# Mutating a nanobody against ribosomal protein eL38

The target is large ribosomal subunit protein eL38 from Panagrolaimus.

Target sequence: MCKSRISNMPREVKEVKEFLILSRRKDAKYVTVKQNPDNVKFKLRCSKCLHTLVLKDKEKAGKFQSSLPKTLSIRYLK

Starting nanobody, numbered sequentially along the chain: QVQLQESGGGTVQPGGSLKLSCSAAPELTDPNYSMGWFRQAPGQEREFVAGIENLFGDTYYADSVKGRFTISRDNAMNAVYLQMNSVKAEDTAVYYCAAGDILADYRDPGEVDYWGQGTQVTVSS

Folding the sequences together gives this model.
């Protein structure tokens, strides 16, 4: 069950391809990108869950961002 | 329009080496693609040999070629290579460059989106 009383609680996705599969779902809404000093976090909002992927290599994160479906809105956090 | 173009096939002695090249159209360099090689010997089905993902360069090999063949990519040339070492008679086949979605089953020729024309490799003593 993805749903909780704290709906913002992230579900960590450990594999890049798993996140990519989720991002192609019909219920995928948008991705939030957060740049941190030592990683980049991608947060995929689906209807019931927030999925989080953490990439420590910032160049790989940039490549991965370009692989996401063009239909997803991308939002940036500071 | 030609999307994938192979070169480098030929005759090689058992135990020898050969390097195949595949030139890809610019749209096939997108991170959502994987590229690779299949081969087909007379009377056999086309079988997976090796693959490389555009995203992070992860590589995959058929068990029959592990340790002998190496797949690589040259980003500047938009090219994929298959270095064939320690070749055996069983490696004789037409080798096809292939491209498909990164999430497709890379071993399944039915999930390949683009094929090259093929290049013959013959291992003969």
């Amino acid at each position: 069950m993805c749903k909780s009383r704290i709906s913002n609680m992230p579900r960590e996705v450990k594999e890049v391809k798993e996140f990519l599969i989720l991002s192609r779902r019909k219920d995928a809404k948008y991705v939030t990108v957060k740049q941190n000093p030592d990683n980049v976090k991608f947060k995929l909002r689906c209807s019931k869950c927030l999925h989080t992927l953490v990439l420590k290599d910032k160049e790989k994160a940039g490549k991965f961002q370009s692989s996401l479906p063009k239909t997803l809105s991308i939002r940036y956090l500071k | 329009q030609v999307q994938l173009q192979e070169s480098g096939g030929g005759t090689v002695q058992p135990g020898g080496s050969l390097k195949l090249s595949c030139s890809a159209a610019p749209e096939l360099t997108d991170p959502n693609y994987s590229m690779g090689w299949f081969r087909q010997a007379p009377g056999q089905e086309r079988e997976f040999v090796a693959g490389i993902e555009n995203l992070f360069g992860d590589t995959y090999y058929a068990d029959s070629v592990k340790g002998r063949f190496t797949i690589s990519r040259d980003n500047a040339m938009n090219a994929v290579y298959l270095q064939m070492n320690s070749v055996k008679a069983e490696d004789t086949a037409v080798y096809y460059c292939a491209a498909g979605d990164i999430l497709a089953d890379y071993r399944d020729p039915g999930e390949v989106d683009y094929w090259g024309q093929g290049t013959q490799v013959t291992v003969s003593s």

All structures and changes in binding described here are computed predictions, not measurements.

## 1. What does threonine in place of the binder's Leu55 do?

The design ranks far worse, so the parent sequence stays. Leu55, in CDR2, rests against the target's Lys63 and Phe64, and its backbone hydrogen-bonds to Lys63. With threonine, no reliable binding pose emerges. The shorter, more polar side chain probably cannot cover this nonpolar surface as leucine does.

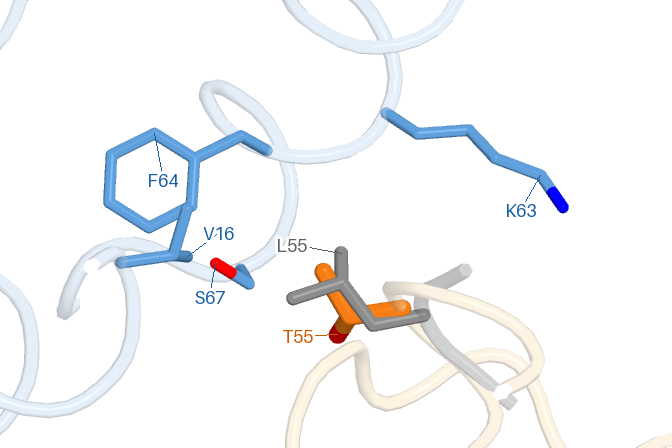
Threonine (orange) in place of Leu55 (gray), overlaid on the parent's pose, with target Val16, Lys63, Phe64 and Ser67 in blue. Each close-up shows one of several predicted models, with close polar atoms joined by dashes; the text goes by what most predictions agree on, which may be fewer bonds.

## 2. How does aspartate in place of Pro31 fare?

It makes a much poorer predicted binder and is dropped. Pro31, in CDR1, only grazes the target's Lys63, Ser66 and Ser67, yet the variant cannot be placed with confidence. Such light contacts do not explain the loss, though proline's rigid ring may help shape the loop.

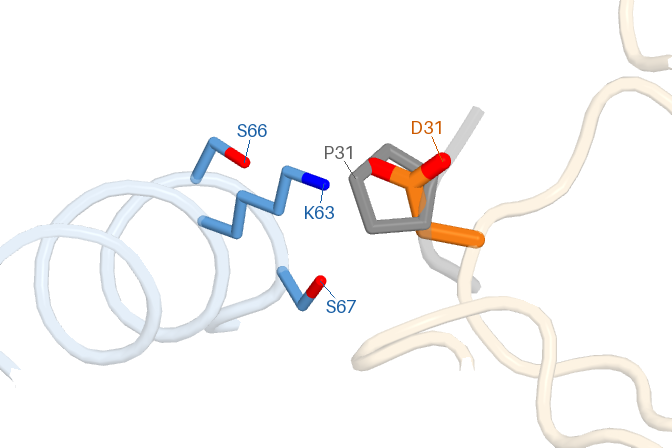
Aspartate in place of Pro31, with target Lys63, Ser66 and Ser67.

## 3. What comes of leucine in place of Gly100, with alanine in place of Gly110?

The pair ranks better, and both mutations enter the parent sequence. Neither CDR3 position makes a lasting contact with the target, before or after. Replacing glycines restricts the backbone and might steady the loop, but this trial cannot assign the gain to either mutation.

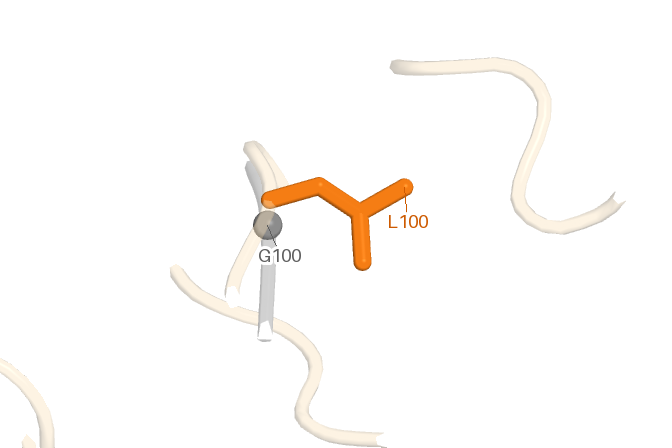
Leucine in place of Gly100, with no target residue near enough to show.

## 4. Does arginine in place of Glu111 change the prediction?

The modelled interaction gets stronger, and Arg111 is carried forward. This CDR3 position goes from negative to positive, but neither side chain consistently touches the target, so the contacts leave the gain unexplained.

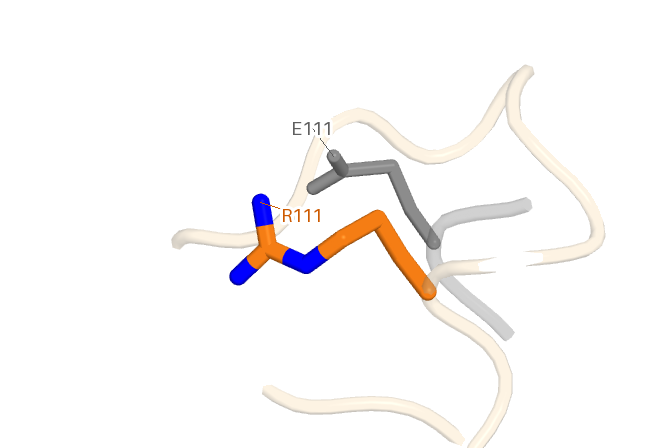
Arginine in place of Glu111, with no target residue in drawing range.

## 5. What about threonine in place of Ser34?

The calculation favors it, and Thr34 joins the parent sequence. Neither residue at this CDR1 position has a steady partner on the target. Threonine keeps the hydroxyl and adds a methyl group, which could help indirectly by firming up the binder's local structure.

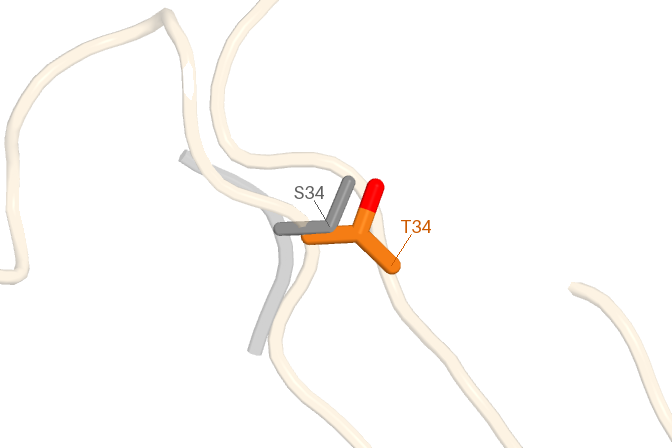
Threonine in place of Ser34, with no target residue close enough to appear.

## 6. What happens with phenylalanine in place of Leu55?

The modelled interaction gets much weaker, and leucine stays. Leu55 still lies against the target's Lys63 and Phe64, whereas the variant has no dependable pose. Phenylalanine is also hydrophobic, so this trial and the earlier threonine suggest that the site is sensitive to size and shape.

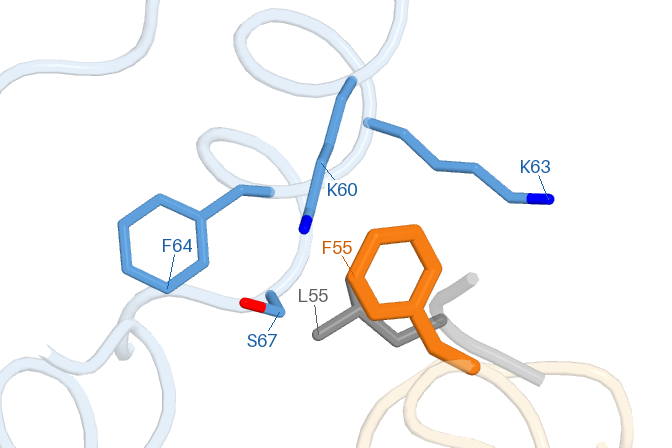
Phenylalanine in place of Leu55, with target Lys60, Lys63, Phe64 and Ser67.

## 7. How do aspartate in place of Glu53 and alanine in place of Asp113 fare together?

They rank worse, and neither is kept. Glu53, in CDR2, forms a salt bridge with the target's Lys17. Aspartate has the same charge but is one carbon shorter and hardly reaches that lysine. The lost bridge is the likely cause, although the mutation at CDR3 position 113, which lacks steady target contact either way, may contribute.

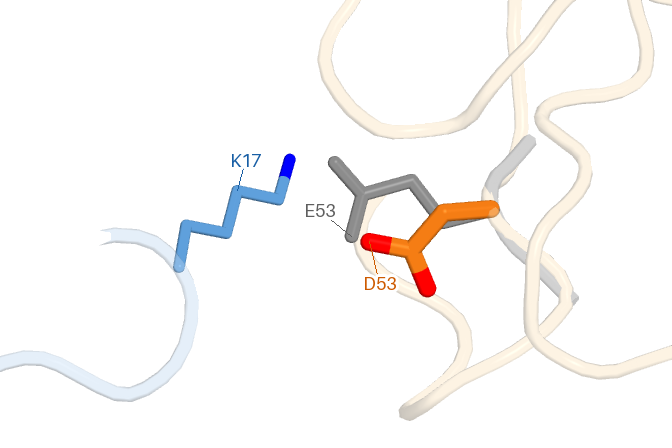
Aspartate in place of Glu53, with target Lys17.

## 8. What is the effect of glutamine in place of Leu103?

It is strongly disfavored by the calculation, leaving the parent sequence unchanged. Leu103, in CDR3, nestles among Lys17, Leu20, Ile21 and Arg24 on a target helix. With glutamine, the binder's placement becomes uncertain. A polar amide probably suits neither the hydrophobic residues there nor the hydrocarbon stems of the lysine and arginine.

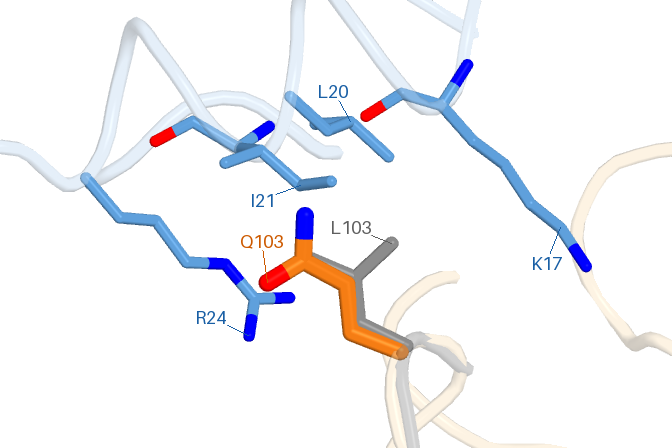
Glutamine in place of Leu103, overlaid on the parent's pose, with target Lys17, Leu20, Ile21 and Arg24.

## 9. What follows from glutamate in place of Leu55 and methionine in place of Phe56?

The result is a far poorer predicted binder and is set aside. In the parent sequence, Leu55 meets the target's Lys63 and Phe64, while its CDR2 neighbor Phe56 meets the target's Val16 and Lys60. Glutamate could in principle pair with a lysine, but no trustworthy pose appears. Disrupted nonpolar packing at either position, or both, may be responsible.

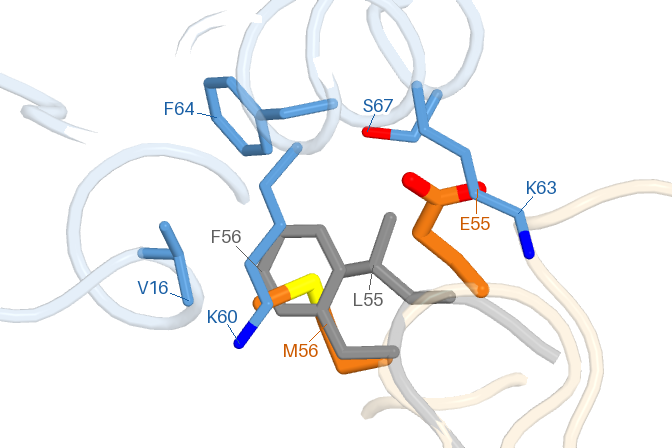
Glutamate in place of Leu55 and methionine in place of Phe56, overlaid on the parent's pose, with target Val16, Lys60, Lys63 and Phe64.

## 10. What about aspartate in place of Gly57, with glycine in place of Ala110?

The design ranks about the same, and the parent sequence keeps Gly57 and Ala110. Neither position, in CDR2 and CDR3 respectively, engages the target steadily in either form. Undoing Ala110 at no evident cost hints that Leu100 matters more in trial 3, although Asp57 could be masking a loss.

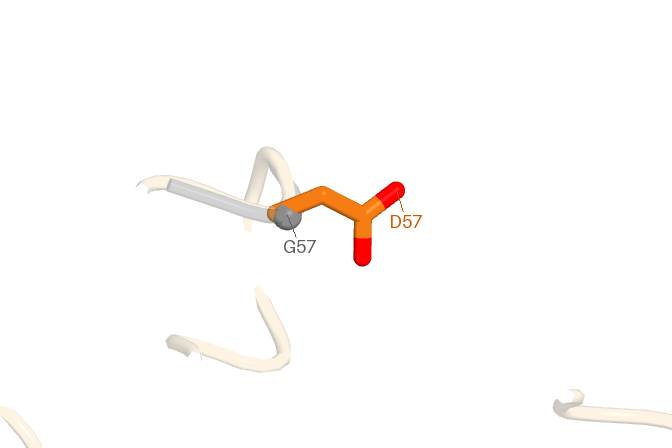
Aspartate in place of Gly57, with no target residue near enough to draw.

## 11. How does the design respond to glycine in place of Phe56?

It ranks far worse, so Phe56 remains. Glycine removes the ring that lies against the target's Val16 and Lys60, and the complex is no longer confidently modelled. This single mutation suggests that the ring's packing matters, though extra flexibility in CDR2 may also play a part.

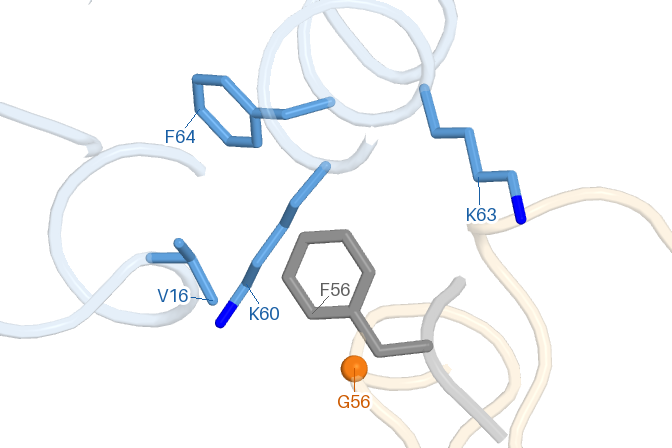
Glycine in place of Phe56, with target Val16, Lys60, Lys63 and Phe64.

## 12. What do tyrosine in place of Glu53 and tryptophan in place of Asn54 do?

The modelled interaction becomes far weaker, and both are discarded. Glu53 pairs with the target's Lys17, and Asn54 makes a backbone hydrogen bond to the target's Lys63. The variant has no reliable pose. Tyrosine cannot supply the negative charge, and two bulky rings may crowd CDR2, but their effects cannot be separated.

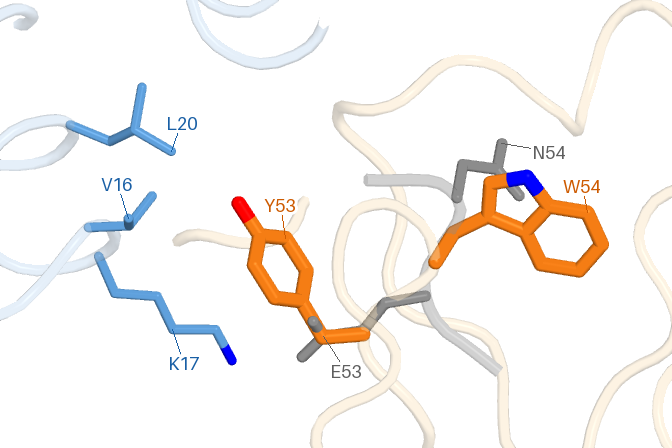
Tyrosine in place of Glu53 and tryptophan in place of Asn54, with target Val16, Lys17 and Leu20.

## 13. How does asparagine in place of Pro31 fare alongside tyrosine in place of Asp101?

The calculation heavily disfavors the pair, and the parent sequence stands. Pro31 now sits against the target's Ser67, and Asp101, in CDR3, forms a salt bridge with the target's Arg24. Where the variant would sit is unclear. Losing the charge pair is a plausible cost, but trial 2 shows that a mutation of Pro31 alone can be very damaging.

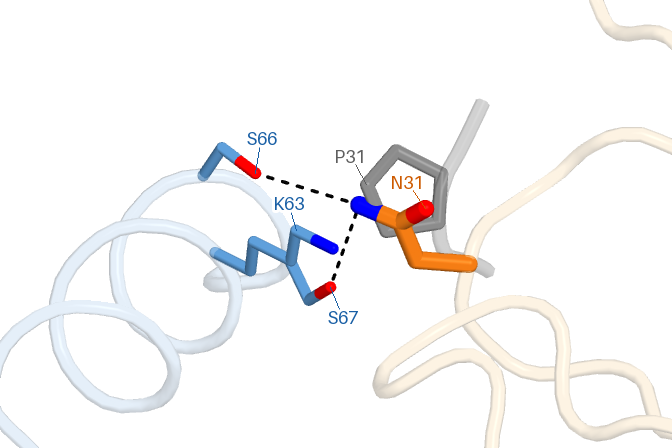
Asparagine in place of Pro31, with target Lys63, Ser66 and Ser67.

## 14. What happens with tyrosine in place of Leu103?

This is a much poorer predicted binder, so leucine is retained. The fit against the target's Lys17, Leu20, Ile21 and Arg24 gives way to an uncertain pose. Tyrosine's flat, hydroxyl-tipped ring may be too large or too polar for a spot that also disfavors glutamine.

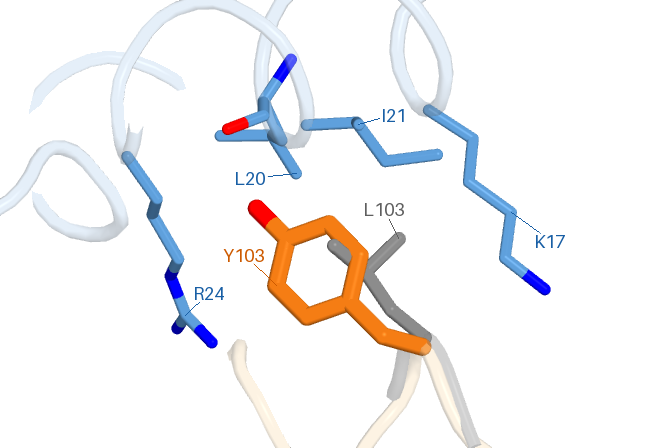
Tyrosine in place of Leu103, with target Lys17, Leu20, Ile21 and Arg24.

## 15. What comes of tyrosine in place of Pro31 and tryptophan in place of Leu103?

Together they rank far worse and are not carried forward. The parent sequence sets Pro31 against target Ser67 and Leu103 against the target helix around Leu20 and Ile21, while the variant has no convincing placement. The result fits a preference for compact side chains at both positions, without showing which mutation costs more.

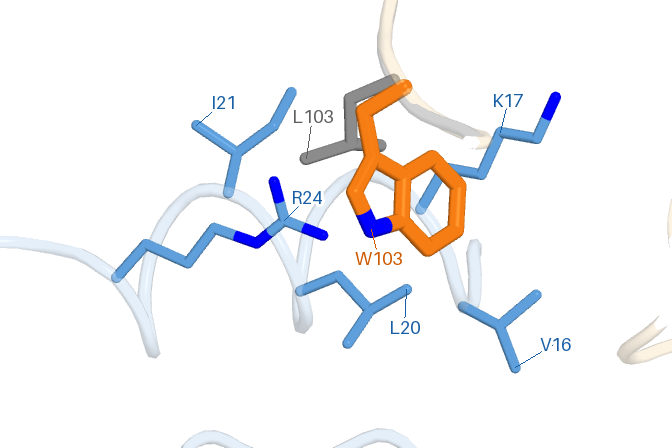
Tryptophan in place of Leu103, overlaid on the parent's pose, with target Val16, Lys17, Leu20, Ile21 and Arg24.

## 16. What about aspartate in place of Pro31, with arginine in place of Tyr60?

The modelled interaction weakens sharply, and neither mutation stays. Asp31 loses proline's contact with the target's Ser67 and gains no steady partner. Tyr60, in CDR2, hydrogen-bonds to the target's Lys17 in the starting design but now only brushes it. Arginine puts a positive charge beside that lysine, so repulsion may add to the harm that Asp31 does alone in trial 2.

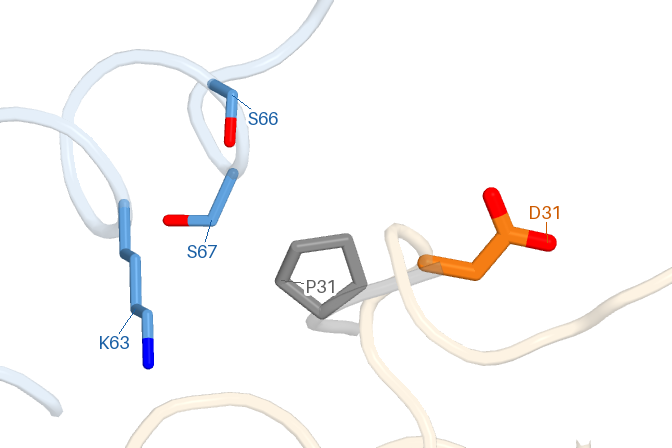
Aspartate in place of Pro31, with target Lys63, Ser66 and Ser67.

## 17. How do valine in place of Leu55 and methionine in place of Phe56 fare?

They are strongly disfavored by the calculation and left out. Leu55 covers the target's Lys63 and Phe64, and Phe56 its Val16 and Lys60, but the variant cannot be positioned reliably. Both new residues are nonpolar, which again points to shape: valine is shorter than leucine, and methionine lacks a ring. Either could account for the loss.

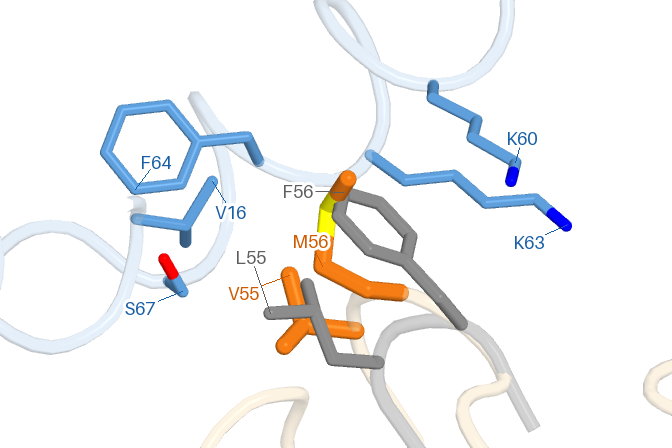
Valine in place of Leu55 and methionine in place of Phe56, with target Val16, Lys60, Lys63 and Phe64.

## What does this target want from a binder?

The best design overall comes from trial 5: QVQLQESGGGTVQPGGSLKLSCSAAPELTDPNYTMGWFRQAPGQEREFVAGIENLFGDTYYADSVKGRFTISRDNAMNAVYLQMNSVKAEDTAVYYCAALDILADYRDPARVDYWGQGTQVTVSS

It carries threonine in place of Ser34, leucine in place of Gly100, alanine in place of Gly110 and arginine in place of Glu111. It ranks far better than the starting nanobody, and its interface is predicted with confidence.

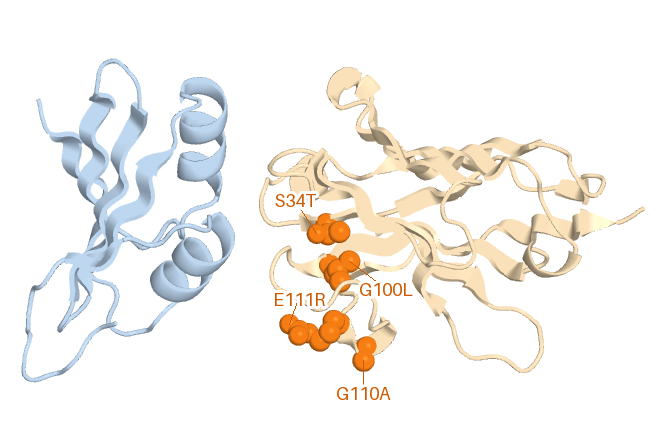
The final complex, with the target in pale blue, the binder in pale orange and the side chains that differ from the start as orange spheres.

The predictions favor well-fitted nonpolar side chains combined with acidic partners for this helical, positively charged site. Binder Leu103 lies among target Lys17, Leu20, Ile21 and Arg24, with binder Ile102 also against Lys17. Binder Leu55 meets target Lys63 and Phe64, and the ring of binder Phe56 meets target Val16 and Lys60. The binder's Glu53 and Asp101 form salt bridges to target Lys17 and Arg24 respectively, and glutamate's reach appears useful at 53.

Proline is favored at binder position 31, against target Ser67. Binder Asn32 hydrogen-bonds to target Arg24 and the Ser67 backbone, and binder Asn54 makes a backbone hydrogen bond to target Lys63, though no trial isolates either asparagine.

The calculation disfavors polar or aromatic replacements for Leu55 and Leu103, and every tested variant that loses Pro31, the Phe56 ring or a salt bridge. Positive charge beside target Lys17 is probably best avoided too. The predicted gains all come from keeping the contact residues and mutating CDR positions that have no steady contact with the target.